The starting design is an antibody Fv set against CutA, a bacterial divalent-cation tolerance protein.

The target sequence is: MNFLEVQTTFSSREEAEKVCKALIEERLAACVNLYDTRSMYWWKGMIEEEGEVIAVFKTSEDKYDALSIKLKELHSYEIPMIVAVPIVKGSREYLSWLEESLEQGV

The starting Fv is: VH: EVHLQQSGPELVKPGASVKMSCKTSGYDFLKIGIHWMKQSHGKSLEWIGGIQLSLGQTTYNQKFKVRATLTVGRSSSTAYMDLRSLTSEDSAVYYCVRMRNHQGKIEQVWGAGTTVTVSS VL: DIVLTQSPGSLTVSLGQRATISCRASESIGDTPNSFLHWYQQKPGQSPKLLIYRASRLAFGIPARFNGSGSGTDFALTINPVEADDVATYFCQQDSPTLDTFGGGTKLEIK

Backbone model:
């Protein structure tokens, strides 16, 4: 089984916690880590800066499409960043826990 | 919530300068671009330019670049616009606007406007 | 510079009727991250309020009776049905990385 870290950013911690809880409840991710971050990007000839919350989901490749669809549905951004990176190695006990956490529920 | 409080009305003579302010307040005064718009009575809006509050980086409509200067007071969370060499055509309401377009999310907060009247 | 031409300059309709406002751009406006068309409502004595962004998307809290359409150089705002609260001036706006421009406005009145 292939495991992924899936990342997105939210404009507020309140939104991040609400959306992330919903995704965990649906077993679309085993866990999520939330970090305060500073985002920088070009807009109208200037570098914009703002505080955001990055969410890093731990999930499996077979859950990605469902996770991504639900994220887009719940996200306040029109074109949210949703990117995945493979987990190339992890401890056996952790990866077993991750897999089991995705299988419990409806 | 973000709130923009603009300075009061100005009555000035032709050839003078005016400096107007836009104080930002709310939970998230961080590194936000403030843009300035001109609206002549009964007419459309014109974009003057914008300023990034954290770095003071500016962008201007070339039509206004010679006569407009955008600055920021970081400790007071206030954006300023200095408009020089005023004529009767500069009589207008001037708005400051917090504009955000991030990942397709567009959010705007408008100030109430500053009325400038240039008496001839 | 992109020039936006709105028509009509003013429009009088009955309550419950359909109002259509057009906005023509002097150059094509793409649905790309670099250039967009938006619509604003401005009631007397108030600052403008965003109605439609990226030609057709409703801003937060805007009722579905407002509809934006069009692409390229020809855009329209449709209000159906028109309600008394819609008495206002409506502007189209083009934004781009270097310049924002606005249409001349269309005043909507109820007869």
């Amino acid at each position: 089984m292939n495991f992924l870290e899936v990342q997105t950013t939210f404009s507020s911690r309140e939104e991040a916690e609400k959306v992330c809880k919903a995704l965990i409840e649906e077993r679309l991710a085993a866990c999520v880590n939330l970090y305060d971050t500073r985002s920088m990007y070009w807009w109208k000839g200037m570098i914009e800066e703002e505080g955001e919350v990055i969410a890093v989901f731990k999930t499996s490749e077979d859950k990605y499409d469902a996770l991504s669809i639900k994220l887009k549905e719940l996200h306040s951004y029109e074109i949210p960043m949703i990117v995945a990176v493979p987990i190339v190695k992890g401890s056996r006990e952790y990866l077993s826990w991750l897999e089991e956490s995705l299988e419990q529920g409806v | 919530e973000v709130h923009l409080q603009q300075s009061g009305p100005e009555l000035v003579k032709p050839g003078a300068s005016v400096k107007m302010s836009c104080k930002t307040s709310g939970y998230d005064f961080l590194k936000i671009g403030i843009h300035w718009m001109k609206q002549s009575h009964g007419k459309s809006l014109e974009w003057i330019g914008g300023i990034q509050l954290s770095l003071g980086q500016t962008t201007y409509n070339q039509k206004f670049k010679v006569r407009a200067t955008l600055t920021v007071g970081r400790s007071s969370s206030t954006a300023y616009m200095d408009l020089r060499s005023l004529t009767s055509e500069d009589s207008a309401v001037y708005y400051c606007v917090r504009m955000r377009n991030h990942q397709g999310k567009i959010e705007q907060v408008w100030g109430a406007g500053t009325t400038v009247t240039v008496s001839s | 510079d992109i020039v936006l031409t709105q028509s009509p300059g003013s429009l009088t309709v009955s309550l419950g009727q359909r109002a259509t406002i057009s906005c023509r751009a002097s150059e094509s406006i793409g649905d790309t991250p670099n250039s967009f068309l938006h619509w604003y409502q401005q009631k007397p004595g108030q600052s403008p309020k965003l109605l439609i962004y990226r030609a057709s998307r409703l801003a937060f809290g805007i009722p579905a009776r407002f509809n934006g359409s069009g692409s390229g150089t020809d855009f329209a705002l449709t209000i159906n049905p028109v309600e008394a609260d819609d008495v206002a001036t409506y502007f189209c706006q083009q934004d781009s990385p270097t310049l924002d421009t606005f249409g001349g406005g269309t005043k909507l009145e109820i007869k």

Every structure here, and the effect of every mutation, is inferred from computational prediction rather than measured. Numbering runs sequentially along each chain, not by an antibody scheme. Binder residues are marked VH or VL, and unmarked ones belong to CutA.

The Fv covers two strands and the turn between them, from Tyr41 to Glu52, and the loop from Ser76 to Met81. CDR-H3 touches both regions, while CDR-H1 and CDR-H2 lie along the first. VL Asp100 forms a salt bridge with Lys44, and VL Arg57 with Glu78. Each variant is compared with its parent, the best design up to that point.

VH S54E replaces a CDR-H2 serine that grazes Glu49. Predicted affinity stands about level with the parent's. The glutamate sits near the like charge of Glu49, VH Lys105 gains a hydrogen bond to Ser11, and VH His102 loses contact with Glu50. These changes may offset one another, and the serine stays.

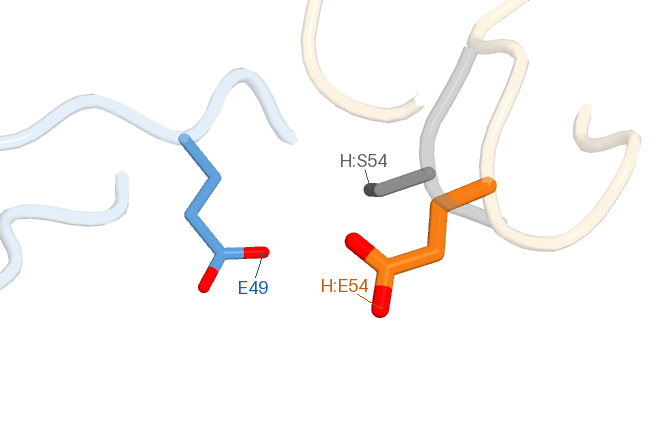
VH S54E beside Glu49, with the old side chain gray, the new one orange and target residues blue. Only one of the repeated predictions is pictured each time, with dashes for its possible hydrogen bonds; the text goes by what most predictions agree on, which may be fewer bonds.

VH H102R and Q103V alter CDR-H3. The histidine rests against Tyr41, Glu50 and Tyr77 and hydrogen-bonds to Glu52; the glutamine touches Tyr77 and Pro80 and hydrogen-bonds to Thr9 and the backbone of Glu78, Ile79 and Met81. The pair seems unfavorable to predicted binding. No reliable pose emerges, and either mutation could disturb this closely fitted polar network.

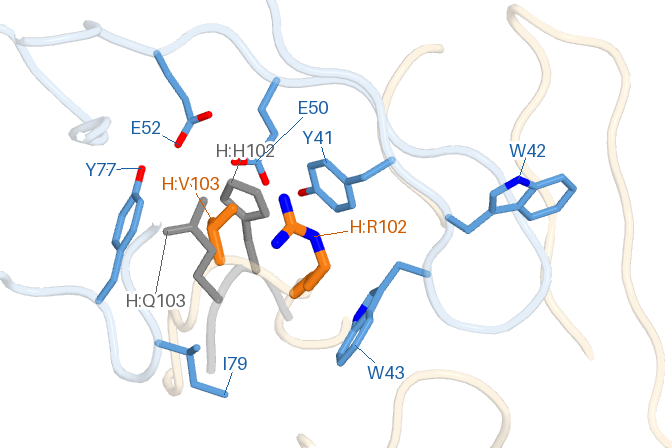
VH H102R and Q103V among Tyr41, Glu50, Glu52, Tyr77 and Ile79.

VH I51W changes a CDR-H2 residue in marginal contact with Met46. The computed verdict is a large loss, with no dependable placement of the Fv. The indole may be too bulky for the base of this loop.

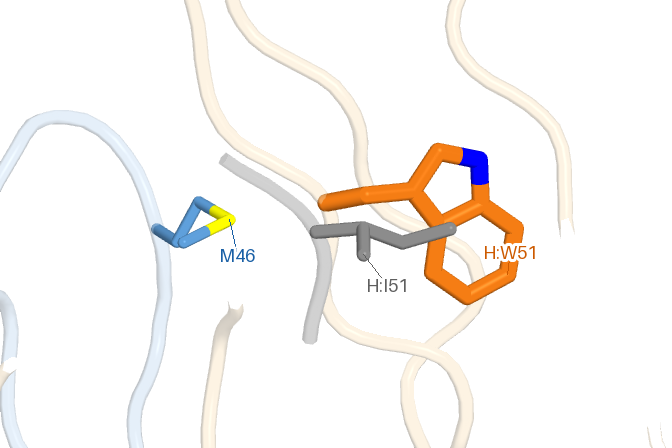
VH I51W near Met46.

VH L55F and G104K replace a leucine that brushes Glu49 and a glycine that skims Glu78 and Ile79. In this variant the predicted interaction is weakened. The pose is uncertain, so contacts cannot show which larger side chain is responsible.

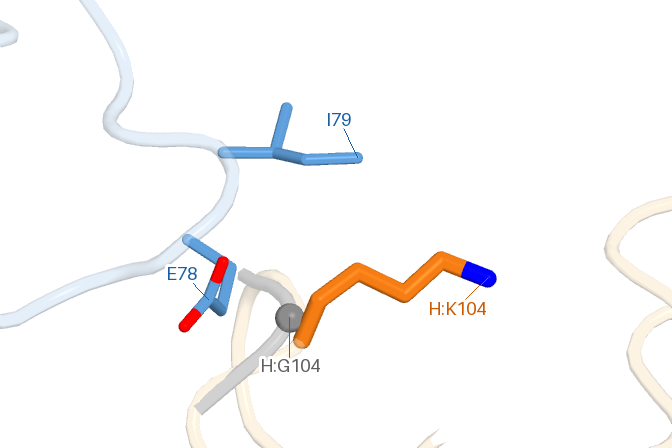
VH G104K beside Glu78 and Ile79.

VH G104D changes the same glycine, together with VL D95N, whose aspartate lightly touches Trp43 and Lys44. If both were made, binding would be expected to suffer severely. No convincing complex forms. A carboxylate beside Glu78 and the loss of one near Lys44 are both plausible causes.

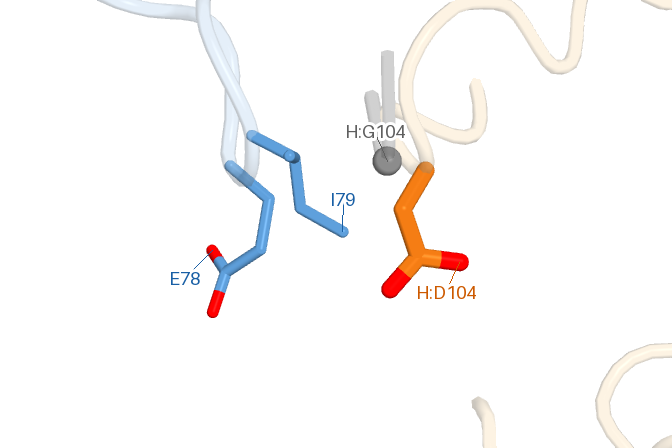
VH G104D beside Glu78 and Ile79.

VH K105L replaces a CDR-H3 lysine lying against Ser76 and Tyr77. In the model, it looks like an upgrade. The leucine keeps the Tyr77 contact, and VH Arg100 gains a hydrogen bond to Ser11. A compact nonpolar side chain probably suits the aromatic ring better than a flexible, charged one. This variant becomes the parent.

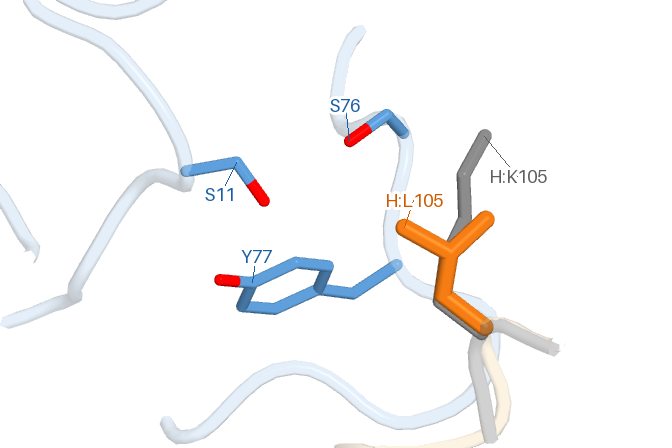
VH K105L with Ser11, Ser76 and Tyr77.

VH G33D and I51F change a CDR-H1 glycine whose backbone hydrogen-bonds to Glu48, and the isoleucine near Met46. Predicted affinity falls far below the parent's, and the pose is unresolved. Aspartate would bring like charge toward Glu48, while phenylalanine may crowd its site as tryptophan seemed to.

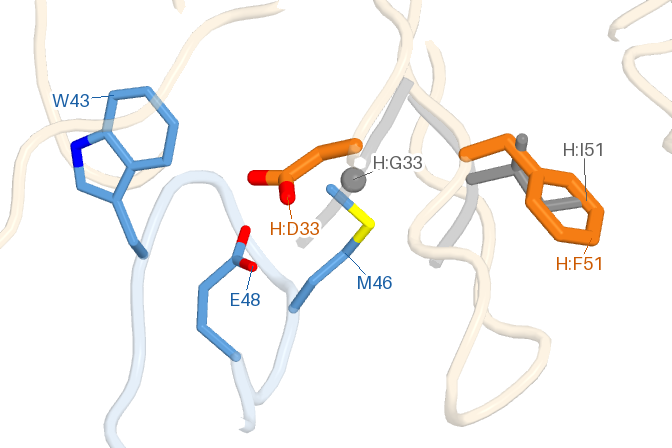
VH G33D and I51F with Trp43, Met46 and Glu48.

VH Q103N shortens the glutamine that touches Tyr77 and Pro80 and bonds to the target loop's backbone, while VL D95Y replaces the aspartate near Trp43 and Lys44. Together they appear highly unfavorable to modelled binding. With no trustworthy pose, the shorter amide, the lost charge and the added ring all remain suspects.

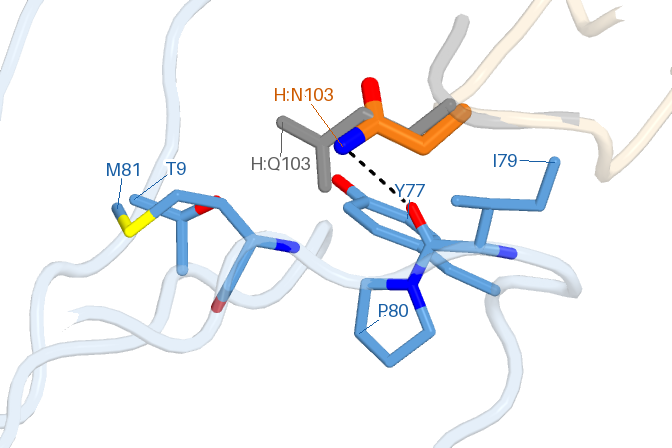
VH Q103N with Thr9, Tyr77, Ile79, Pro80 and Met81.

VH I32L and G104A change an isoleucine loosely touching Tyr41 and Glu48 through Glu50, and the glycine by Glu78 and Ile79. The prediction is essentially no change. The leucine settles against Glu50 and the alanine against Glu78 and Ile79. Such conservative changes apparently fit without net benefit, and neither is kept.

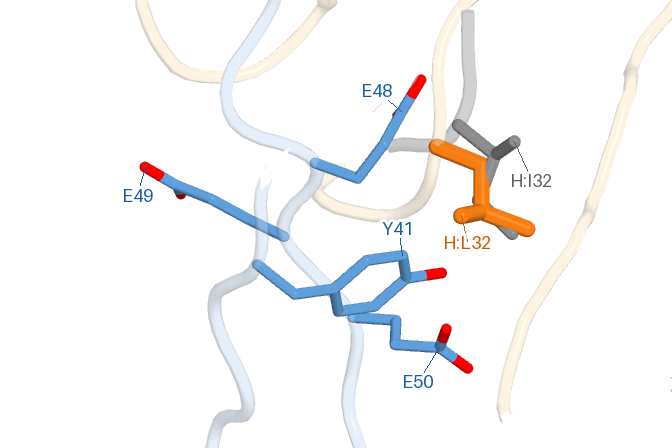
VH I32L with Tyr41, Glu48, Glu49 and Glu50.

VH L30D replaces a CDR-H1 leucine with no consistent target contact. Here the predicted interaction is strengthened. The aspartate only grazes Glu49, and VH Gln52 comes to rest against Met46. An acid beside an acid does not explain the gain, which may come indirectly from a shift in the loops. The mutation is carried forward.

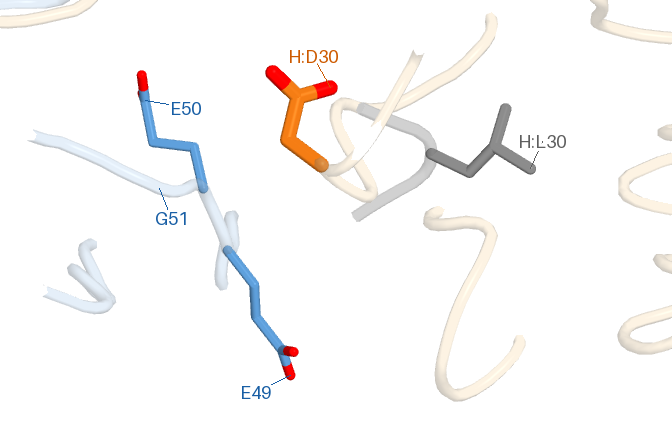
VH L30D near Glu49, Glu50 and Gly51, with the old binder laid onto the new pose.

VH G33I acts alone on the glycine bonded to Glu48. It would be expected to compromise binding badly, and no credible pose is found. Since the aspartate-bearing variant also fares poorly, this close backbone approach probably leaves little room for a side chain.

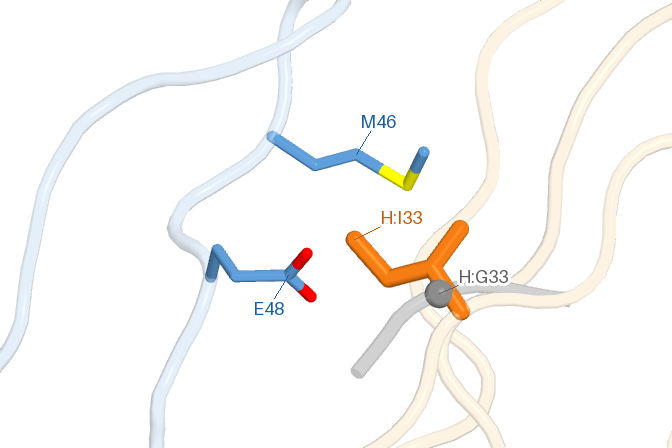
VH G33I with Met46 and Glu48.

VH L55V trims the leucine near Glu49, and VL Y53R replaces a framework tyrosine resting against Glu78. Computationally, the pair looks like a downgrade. The valine has no lasting target contact, although VL Arg53 and VL Arg54 both form salt bridges with Glu78, and VL Pro97 gains a backbone hydrogen bond with Lys44. The added charge pairing may not repay the loss of the ring or the leucine.

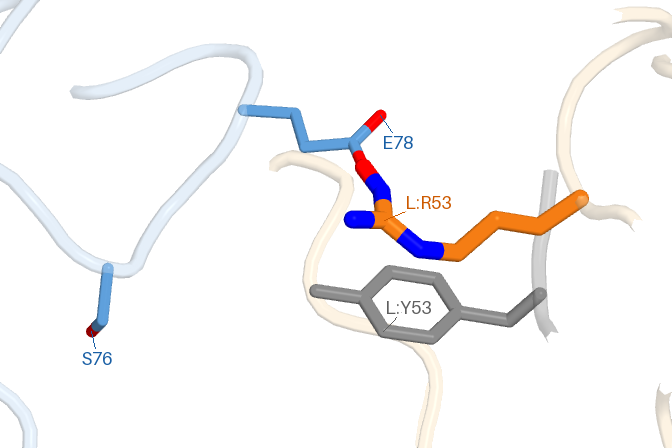
VL Y53R with Ser76 and Glu78.

VH L55N and G104A change that leucine and the glycine now grazing Glu78. Predicted affinity stands below the parent's. The asparagine has no stable target contact, while the alanine meets Glu78 and Ile79. Elsewhere, VH His102 regains Glu50, VH Gln103 bonds to Thr9, and VL Asp95 forms a salt bridge with Lys44. Because the alanine was tolerated in an earlier pair, suspicion falls on losing the leucine, though this is not isolated.

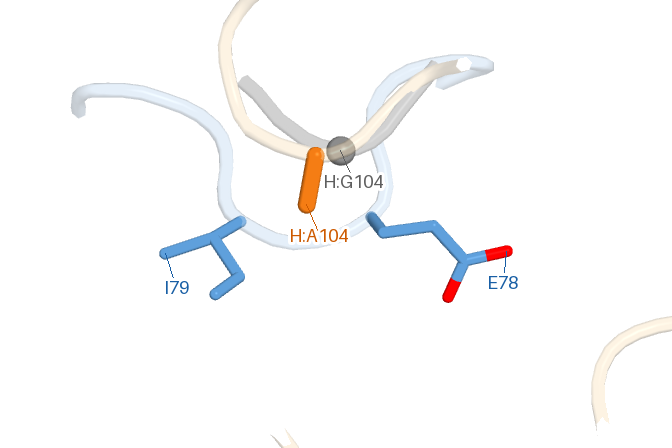
VH G104A beside Glu78 and Ile79.

VH F29T and R100I replace a phenylalanine with no regular target contact and an arginine that forms a salt bridge with Glu50 and a hydrogen bond to Tyr77. The combination seems very unfavorable to predicted binding, and the Fv finds no settled position. Isoleucine can make neither polar bond, but removing the phenylalanine could also unsettle CDR-H1.

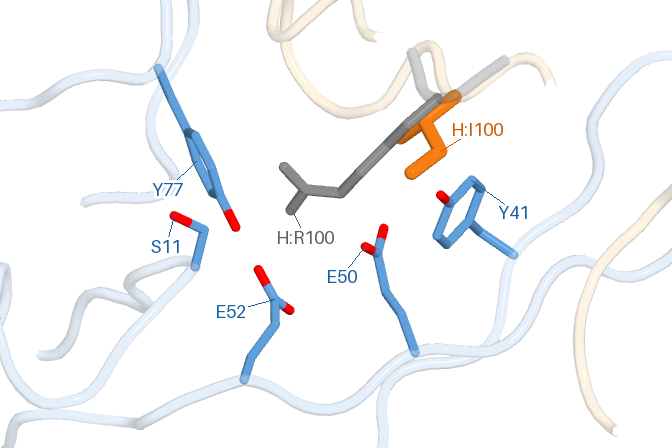
VH R100I with Ser11, Tyr41, Glu50, Glu52 and Tyr77.

VH R100F changes that arginine, with its bonds to Glu50 and Tyr77, on its own. The computed result is a large loss. The ring touches both residues, VH Arg98 takes over the Glu50 salt bridge, and VH His35 meets Trp43. However, VH Ile32 loses Glu50, VH Gly33 its bond to Glu48, and VH Gln52 its Met46 contact. The arginine's polar bonds apparently help position the neighboring loops too.

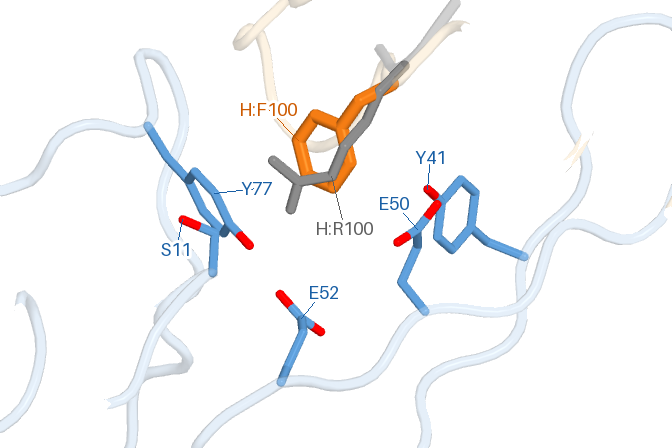
VH R100F with Ser11, Tyr41, Glu50, Glu52 and Tyr77.

VH Q57M and M99I replace a glutamine that touches Met46 and bonds to the Ile47 backbone, and a methionine with no persistent target contact. The modelled interaction grows stronger. VH Met57 lies across Trp42, Met46 and Ile47, and VH Ile99 meets Trp43. Fuller coverage of this hydrophobic patch probably outweighs the lost hydrogen bond, though the credit cannot be divided. Both mutations pass into the parent.

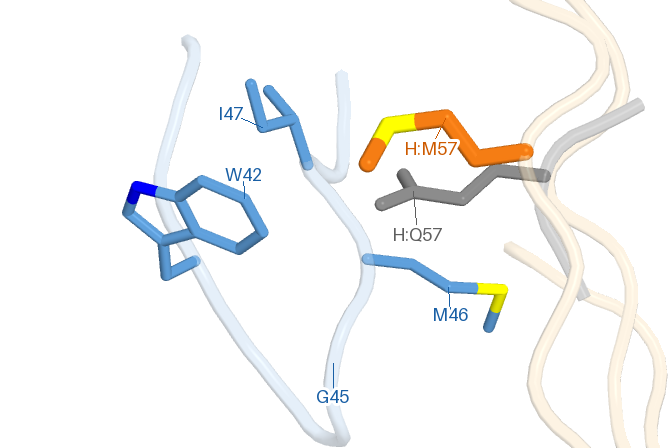
VH Q57M with Trp42, Gly45, Met46 and Ile47.

VH K31P and I51V change a lysine that now shares a backbone hydrogen bond with Glu49, and the isoleucine near Met46. Making both would be expected to impair binding. Proline and valine only brush Glu49 and Met46, respectively. VH Thr59 gains a bond to the Lys44 backbone, but VH Gln52 loses one to that of Ile47. Proline's constraint on the backbone or valine's smaller volume could be the cause.

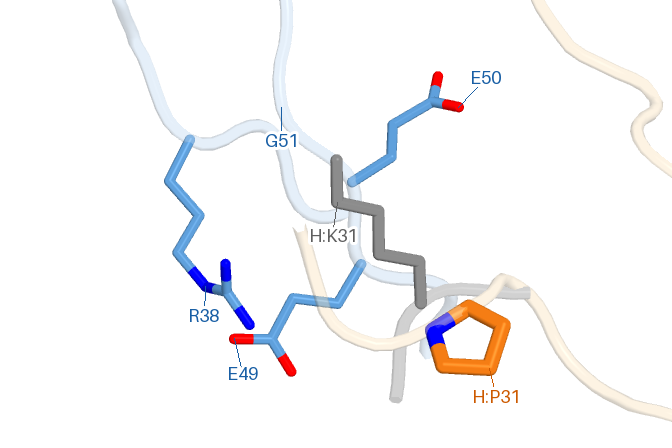
VH K31P with Arg38, Glu49, Glu50 and Gly51.

The best design overall carries VH L30D, Q57M, M99I and K105L. It is predicted to bind far better than the starting Fv, with moderate confidence in the modelled interface.

Its sequence is: VH: EVHLQQSGPELVKPGASVKMSCKTSGYDFDKIGIHWMKQSHGKSLEWIGGIQLSLGMTTYNQKFKVRATLTVGRSSSTAYMDLRSLTSEDSAVYYCVRIRNHQGLIEQVWGAGTTVTVSS VL: DIVLTQSPGSLTVSLGQRATISCRASESIGDTPNSFLHWYQQKPGQSPKLLIYRASRLAFGIPARFNGSGSGTDFALTINPVEADDVATYFCQQDSPTLDTFGGGTKLEIK

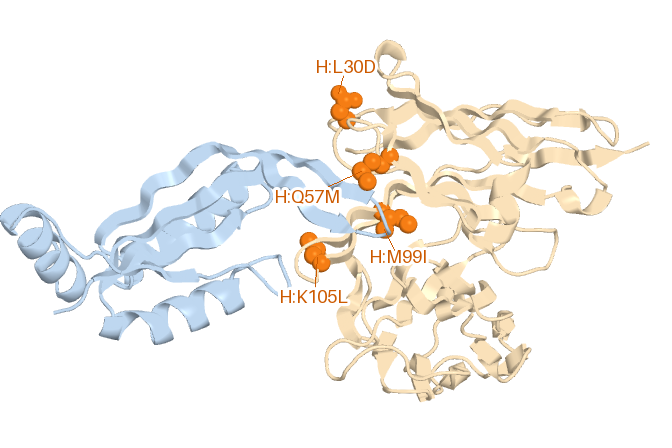
The final complex, with CutA pale blue, the Fv pale orange and side chains that differ from the start as orange spheres.

The predictions favor nonpolar side chains around a preserved polar core. Leucine at VH 105 suits Tyr77, and methionine at VH 57 with isoleucine at VH 99 suits the patch of Trp42, Trp43, Met46 and Ile47. The core calls for arginine at VH 100, facing Glu50 and Tyr77, and glycine at VH 33, close to Glu48. Aspartate is favored over leucine at VH 30, for reasons that remain unclear.

Evidence from paired mutations more tentatively supports keeping VH His102 against Glu52, VH Gln103 along the target loop, VH Leu55, VL Tyr53 and VL Asp95, with a small residue at VH 104. The salt bridges from VL Arg57 to Glu78 and VL Asp100 to Lys44 are present in the final model but untested. The predictions disfavor bulk at VH 33 and VH 51, nonpolar replacements for VH Arg100, and any assumption that an extra salt bridge will by itself improve the design.